# Designing a minibinder for a Succinivibrio anti-sigma regulatory factor

Covering a protein surface means displacing its water. That is usually favorable over hydrocarbon side chains, but costly over charged or polar groups unless they find new partners. This site on the anti-sigma regulatory factor (a Ser/Thr protein kinase) from Succinivibrio posed both problems at once, because its helices carried leucine, methionine and phenylalanine alongside acidic, basic and amide groups.

The target sequence, possibly a single domain of the protein: MITVKLPAKIEQLENINEKLRAYMTGELEPLLMKTQLVVEELLANICNYAYDGKSGNAEFSVGVVTFDGEPYIRISFVDGGKPFNPFKEERDPHVKDSVESRPVGGLGIHFVKNMSNHYIYSRLKECNVVDIFIEAKGYSGNK

The starting minibinder, 72 residues long: SVVKEIIKEFLKVLISIGLIPEEQEDLVKDFFKDDDNDDEDFLKLLIKIMKDYGYLHSQKRQINILKEYVKR

Predicted starting complex, target first:
């Protein structure tokens, strides 16, 4: 499990990606790309929505956890911004665009949901907590 | 390849949420069936669709991640 606290700025994506590349080796390497895609979206959401353009921090964590004997990559972000659940995107239904097949809003969260086995939003102690779990099939922990 | 499979899943998500019109869904499905299409071909298709529907700019960082893996 690695944890790092960073300014909530999109430029920090490269710093997180360096840590991911260093951590996700061997048996975890096949999950690196998915993890990078998830991290990009989650960090971007914090940068865009948590602080209304003001300064703030994001706490990033990644590691392996086990539920019911199955290993998962856990990706976690914590921010101290206003409440924002990225998994509940509702649009005003009176929008004049009547194209019912067109989604409203960003696409990234749909990709995150598709790439994850579990996704959880929590509001705890005035912080937003977002957790993503991706199954790490075949992970044994041996090196 | 792992990157090709992720791009395929992204294209399937775009179909499932209705971003890709019905007239183009068959073209995407036919593209999946062509064994000659490689990682770069799938990435070009994804980029074209996102550009055509106005999402390329908002997804540029994820696209750049995919580009890195297509280059190897």

All structures here were computed, and every statement about binding is a prediction drawn from a modelled interface rather than a measurement.

In the starting model, binder helix 1 ran from target Met33 and Lys34 to target Leu107, His110 and Phe111. Binder helix 4 lay along target Gln36, Leu37 and Glu40 and also reached Leu107. Each candidate made one substitution in the running best, initially the starting design, and was compared with it.

## 1. Leu19Asp

Leu19Asp reduced predicted binding. The leucine, in a binder loop, had rested against target Leu107, whereas aspartate found no lasting partner. Binder Leu14 also lost Leu107, and new contacts elsewhere on helix 1 did not compensate. A carboxylate was probably a poor neighbor for this nonpolar patch.

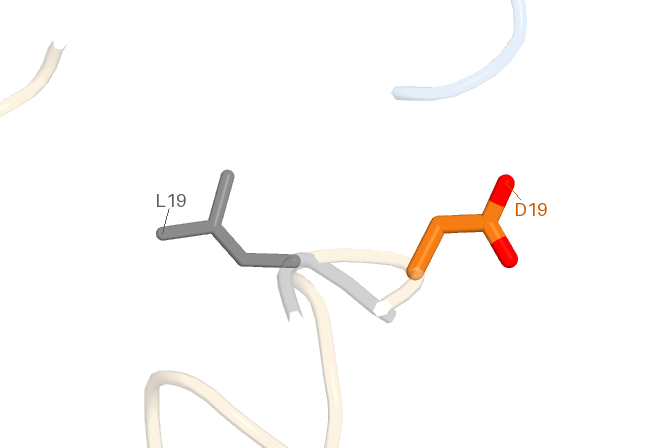
Leu19Asp, with the old binder laid onto the new pose, the old side chain gray and the new one orange; target residues, blue in other close-ups, are too distant to be drawn. Each close-up shows one of several predicted models, with close polar atoms joined by dashes; the text counts only contacts that most of the models share.

## 2. Tyr55Ile

Tyr55Ile, in helix 4, gave a poorer predicted binder. Both side chains touched target Leu107, but only tyrosine hydrogen-bonded to the backbone of target Pro103. Isoleucine has neither the reach nor the hydroxyl, which may explain the loss, even though binder Ile6 and Phe10 gained contact with target Leu37.

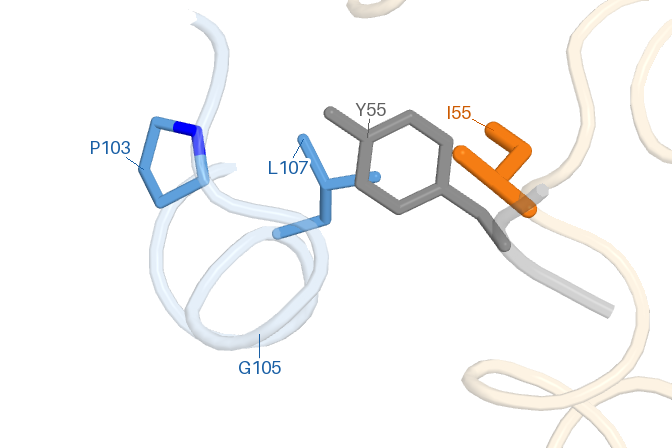
Tyr55Ile beside target Pro103, Gly105 and Leu107.

## 3. Leu66Glu

Leu66Glu made the design far less likely to bind, by the model. This helix 4 leucine had sat against target Leu37. With glutamate, the binder could not be placed reliably, so there were no new contacts to interpret. The cost of burying a charge against a hydrocarbon side chain is a plausible cause.

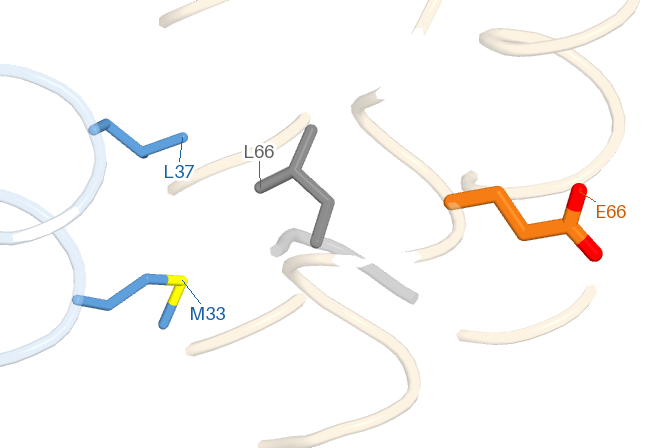
Leu66Glu, with the variant laid onto the earlier design's pose, near target Met33 and Leu37.

## 4. Phe10Met

With Phe10Met, the design was predicted to bind more tightly. At this helix 1 position, methionine met the same target residues as phenylalanine had, Phe111 and Met115, so the contacts alone did not explain the gain. A flexible chain may have fitted them more comfortably than a rigid ring. This candidate became the running best.

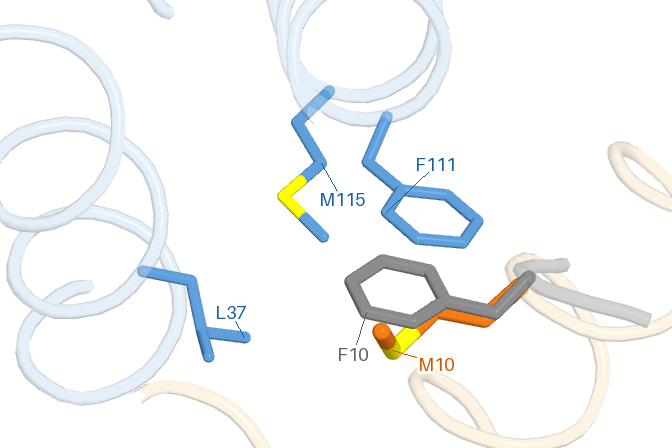
Phe10Met among target Leu37, Phe111 and Met115.

## 5. Ile17Phe

Ile17Phe brought a predicted loss. Isoleucine, on helix 1, had leaned on target His110, and phenylalanine kept that contact while extending to target Arg91 and Pro103. The contacts gave no clear reason for the result, but they showed that touching more of the target need not improve a design.

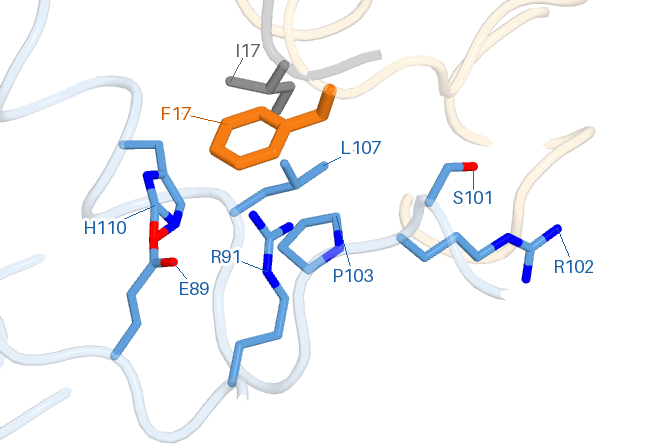
Ile17Phe with nearby target residues, including Arg91, Pro103, Leu107 and His110.

## 6. Glu68Leu

The Glu68Leu candidate was predicted to bind more weakly. The helix 4 glutamate had only grazed target Arg21, and leucine made no consistent contact. Opposite charges attract even without close packing, so the substitution may have removed a useful electrostatic pull while offering nothing in return.

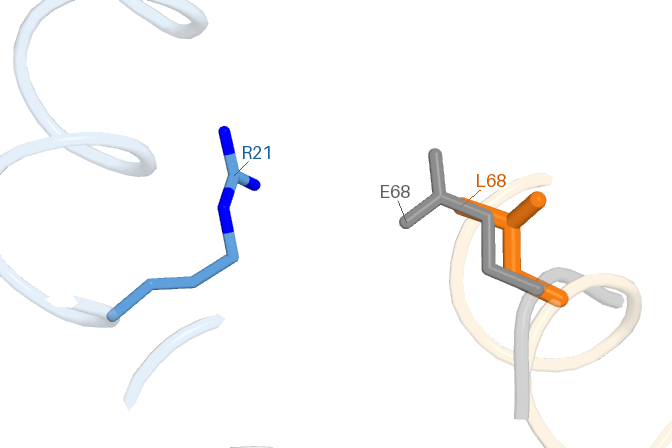
Glu68Leu and target Arg21.

## 7. Leu66Phe

Leu66Phe caused a large predicted loss. The ring retained target Leu37 and added Met33, but binder Met10 lost target Met115. Binder Gln62 also gave up its hydrogen bond to the target's Leu37 backbone and its contact with Glu40. The extra bulk probably disturbed the surrounding fit. Together with Leu66Glu, this suggested that the position needed leucine's shape as well as its nonpolar character.

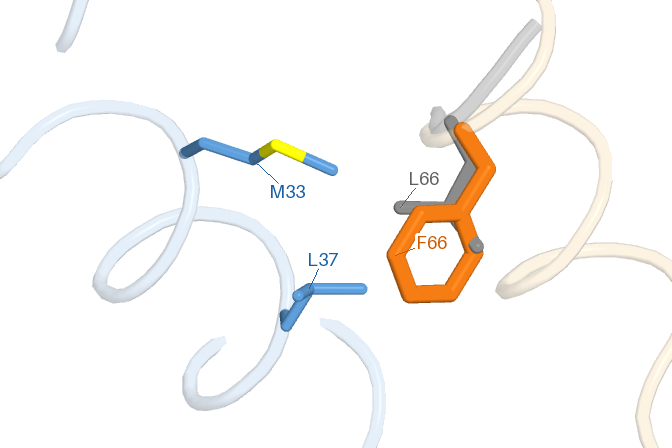
Leu66Phe next to target Met33 and Leu37.

## 8. Ile65Val

Predicted binding was greatly reduced by Ile65Val. From helix 4, isoleucine had spanned target Gln36, Leu37 and Glu40, while valine reached only Leu37. The salt bridge from binder Arg61 to target Glu40 disappeared too, although the backbone of binder Gln62 gained a hydrogen bond to that glutamate. Isoleucine's one additional carbon seemed both to fill space and to support the neighboring charge pair.

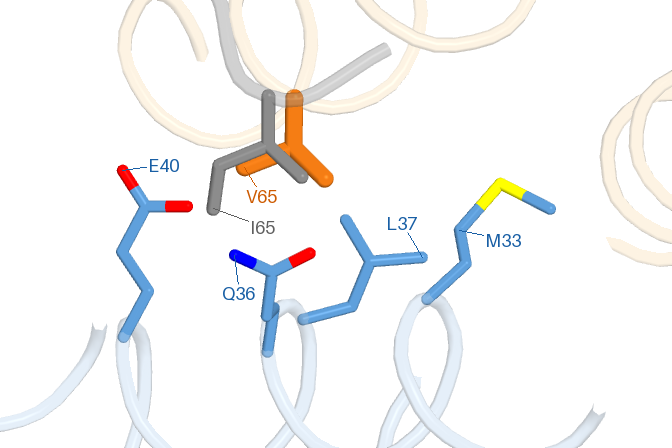
Ile65Val facing target Met33, Gln36, Leu37 and Glu40.

## 9. Arg61Trp

Arg61Trp produced a much poorer predicted binder. This helix 4 arginine had done double duty, lying against target Ile10 and Glu40 while forming a salt bridge with the latter. Tryptophan touched both and added target Leu13, but it could not pair with the charge. The added nonpolar contact apparently did not repay leaving the carboxylate without its positive partner.

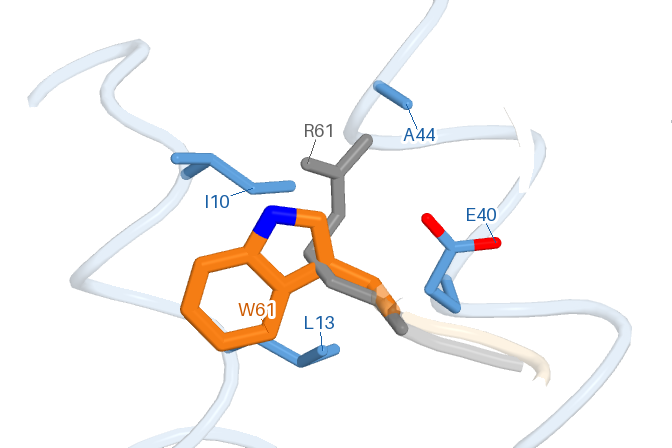
Arg61Trp with target Ile10, Leu13, Glu40 and Ala44.

## 10. Val13Phe

After Val13Phe, the design was predicted to bind far more weakly. Both side chains met target His110, Phe111 and Asn114, but their helix 1 neighbors suffered. Binder Met10, Leu14 and Ile17 lost target Met115, Leu107 and His110, respectively. The large ring likely acted as a wedge where valine had let the helix lie close.

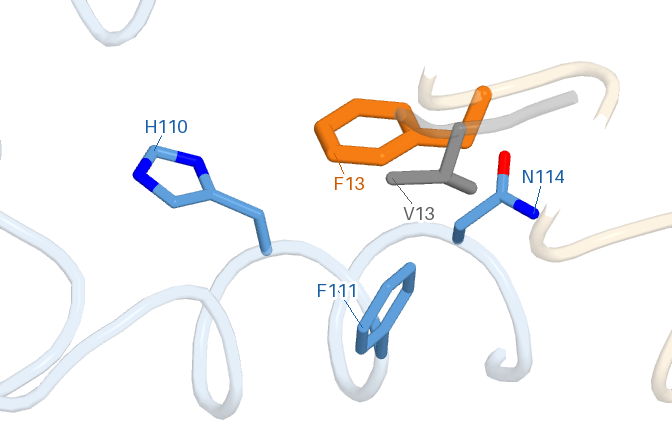
Val13Phe against target His110, Phe111 and Asn114.

## 11. Gln59Asn

Gln59Asn left the design less likely to bind, by the model. Glutamine, in helix 4, had lain against target Leu107, but the shorter asparagine only brushed Leu107, Gly108 and Phe111. Binder Gln62 switched its hydrogen bond from the target's Leu37 backbone to Glu40, and binder Leu66 lost Leu37. Since the amide was conserved, side-chain length was probably what mattered.

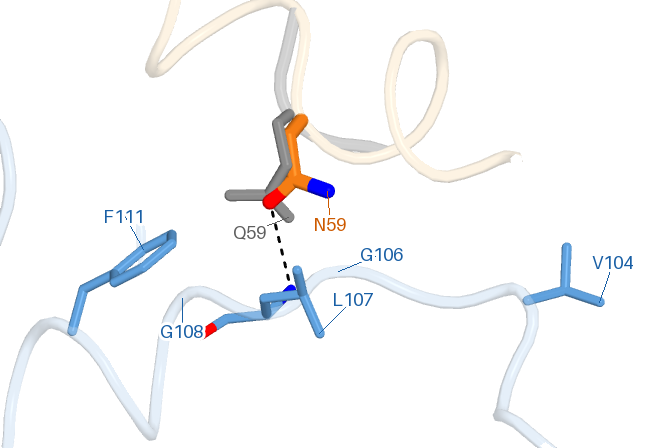
Gln59Asn near target residues including Leu107, Gly108 and Phe111.

## 12. Val2Pro

Val2Pro improved predicted binding. Valine had rested on target Met33, which proline only skimmed, so direct contact did not account for the gain. Proline is often well tolerated at the start of a helix, and its constrained backbone may have helped set the beginning of helix 1. The running best now carried Pro2 and Met10.

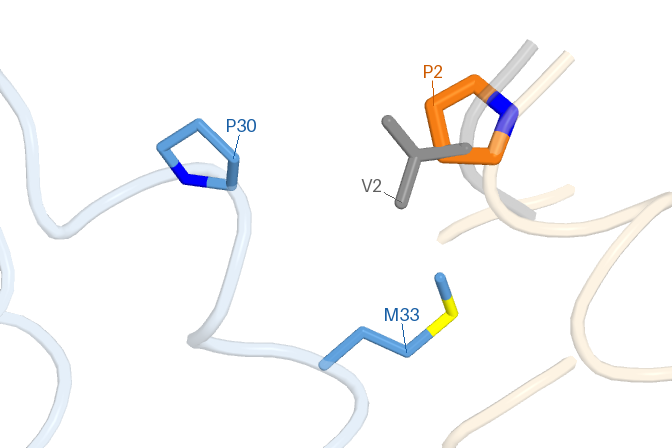
Val2Pro beside target Pro30 and Met33.

## 13. Ser58Glu

Ser58Glu left predicted binding essentially unchanged. The helix 4 serine had made only glancing contact with target Gly105. Glutamate hydrogen-bonded to the backbone of target Gly106, while a bond from the backbone of binder Tyr53 to target Arg102 was lost. These changes may have offset each other, and the substitution was not carried forward.

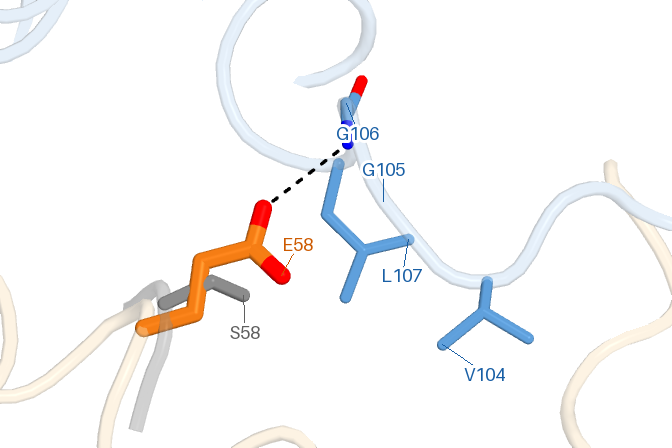
Ser58Glu alongside target Val104, Gly105, Gly106 and Leu107.

## 14. Val13His

Val13His sharply reduced predicted binding. Histidine formed hydrogen bonds to target Asn114 and the backbone of target His110, but it gave up valine's contact with target Phe111. New hydrogen bonds often gain little because they replace bonds to water. With both phenylalanine and histidine faring badly, the position appeared to suit a compact nonpolar side chain.

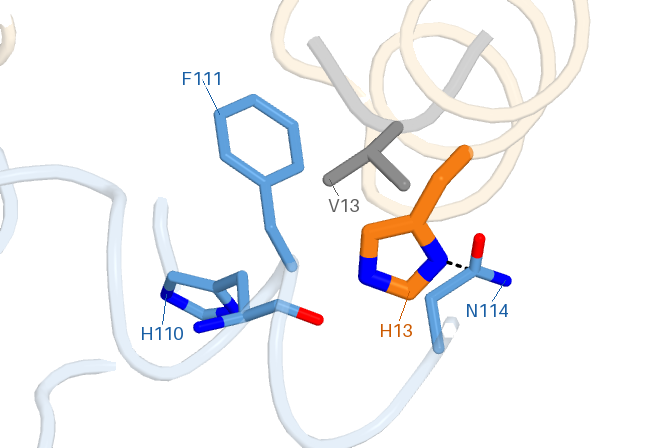
Val13His with target His110, Phe111 and Asn114.

## 15. Met50Phe

Met50Phe was about neutral for predicted binding. From helix 3, methionine had reached target Phe111, and the ring touched Leu107 as well. Meanwhile binder Gln62 gained target Phe111 but lost its contact with Glu40 and its hydrogen bond to the Leu37 backbone. The exchange seemed roughly even, and the running best kept methionine.

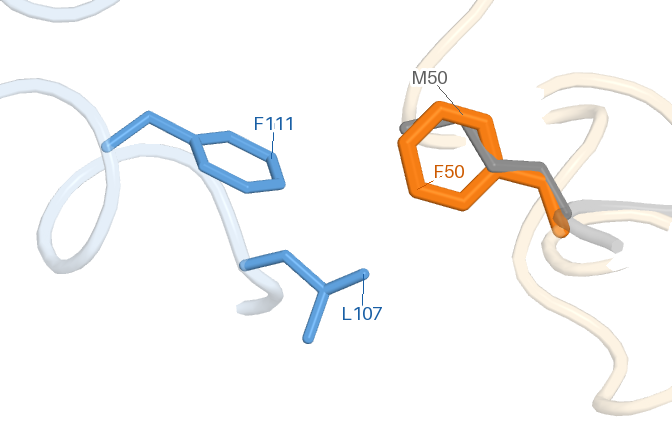
Met50Phe near target Leu107 and Phe111.

## 16. Ile65Gln

The Ile65Gln candidate was far less likely to bind, by the model. Where isoleucine had covered target Gln36, Leu37 and Glu40, glutamine yielded no trustworthy arrangement of the complex. A flexible polar amide was presumably a poor replacement for a branched hydrocarbon. Read alongside Ile65Val, this suggested that both size and hydrophobicity counted here.

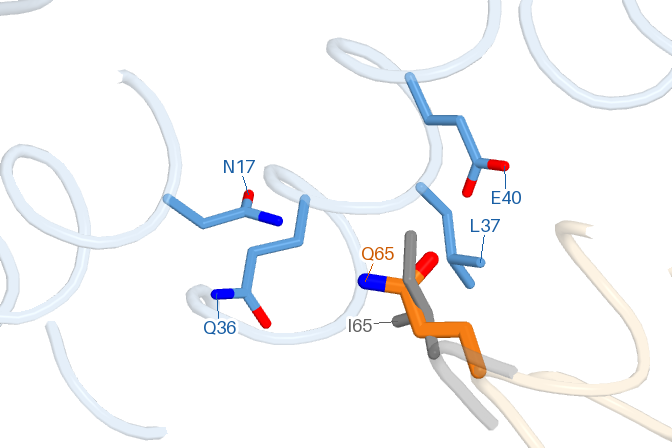
Ile65Gln with target Asn17, Gln36, Leu37 and Glu40.

## 17. Glu9Thr

Glu9Thr resulted in a predicted loss. Either side chain on helix 1 made only marginal contact with target Asn114, and the changes elsewhere were mixed: binder Met10 gained target Leu37, for example, while binder Tyr53 lost its backbone hydrogen bond to target Arg102. The contacts offered no clear explanation, though threonine's lower helix propensity may have contributed.

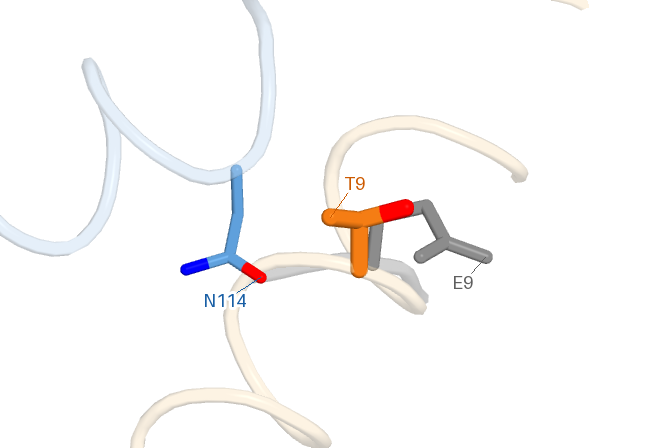
Glu9Thr and target Asn114.

## 18. Gln62Lys

Gln62Lys gave a better predicted binder. The helix 4 glutamine had touched target Leu37 and Glu40 and hydrogen-bonded to the Leu37 backbone. Lysine gave up that bond but kept both contacts, reached target Phe111, and formed salt bridges with target Glu40 and Glu41.

Lysine's hydrocarbon stem probably suited the nonpolar residues while its positive tip satisfied the acids. This apparently also outweighed losing the bond between the backbone of binder Tyr53 and target Arg102. The candidate became the running best.

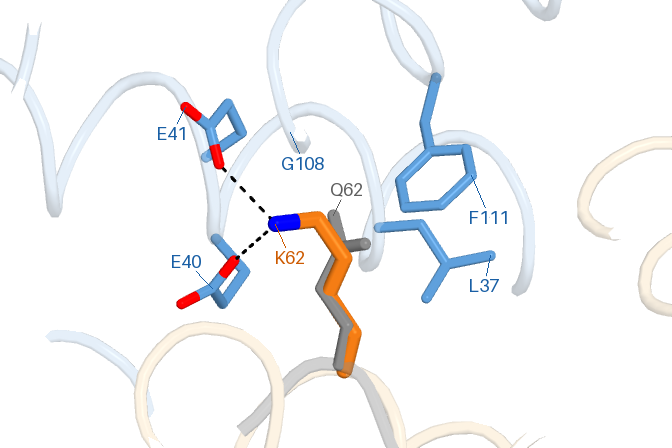
Gln62Lys among target Leu37, Glu40, Glu41, Gly108 and Phe111.

## The resulting design

The best design overall combined Val2Pro, Phe10Met and Gln62Lys. It was a far better predicted binder than the starting design, and its interface was modelled with confidence.

Its sequence: SPVKEIIKEMLKVLISIGLIPEEQEDLVKDFFKDDDNDDEDFLKLLIKIMKDYGYLHSQKRKINILKEYVKR

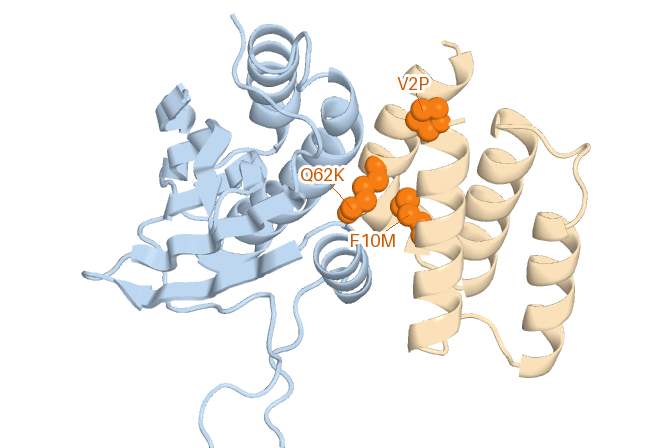
The whole final complex, with the target pale blue, the binder pale orange and the side chains changed by Val2Pro, Phe10Met and Gln62Lys as orange spheres.

## What this target wants from a binder

The predictions favored long, positively charged side chains at binder positions 61 and 62, where arginine paired with target Glu40 and lysine with Glu40 and Glu41. They also favored glutamate at binder position 68, which formed a salt bridge with target Arg21 in the final model. Between these charges, binder Ile65 and Leu66 supplied closely fitted aliphatic cover for target Leu37.

On binder helix 1, the preference was for flexible methionine at position 10, compact valine at 13 and isoleucine at 17, facing the target surface around His110 and Phe111. Proline was favored at position 2 for less certain reasons. Around target Leu107, the predictions supported keeping binder Leu19, Tyr55 and Gln59.

The changes to avoid most, by the model, were rings at binder position 13, an uncharged aromatic at 61, a smaller or polar residue at 65, and a negative charge or added bulk at 66. Extra contacts alone were no guarantee of a predicted gain. The predictions favored side chains that matched the local charge and space while leaving their neighbors' packing intact.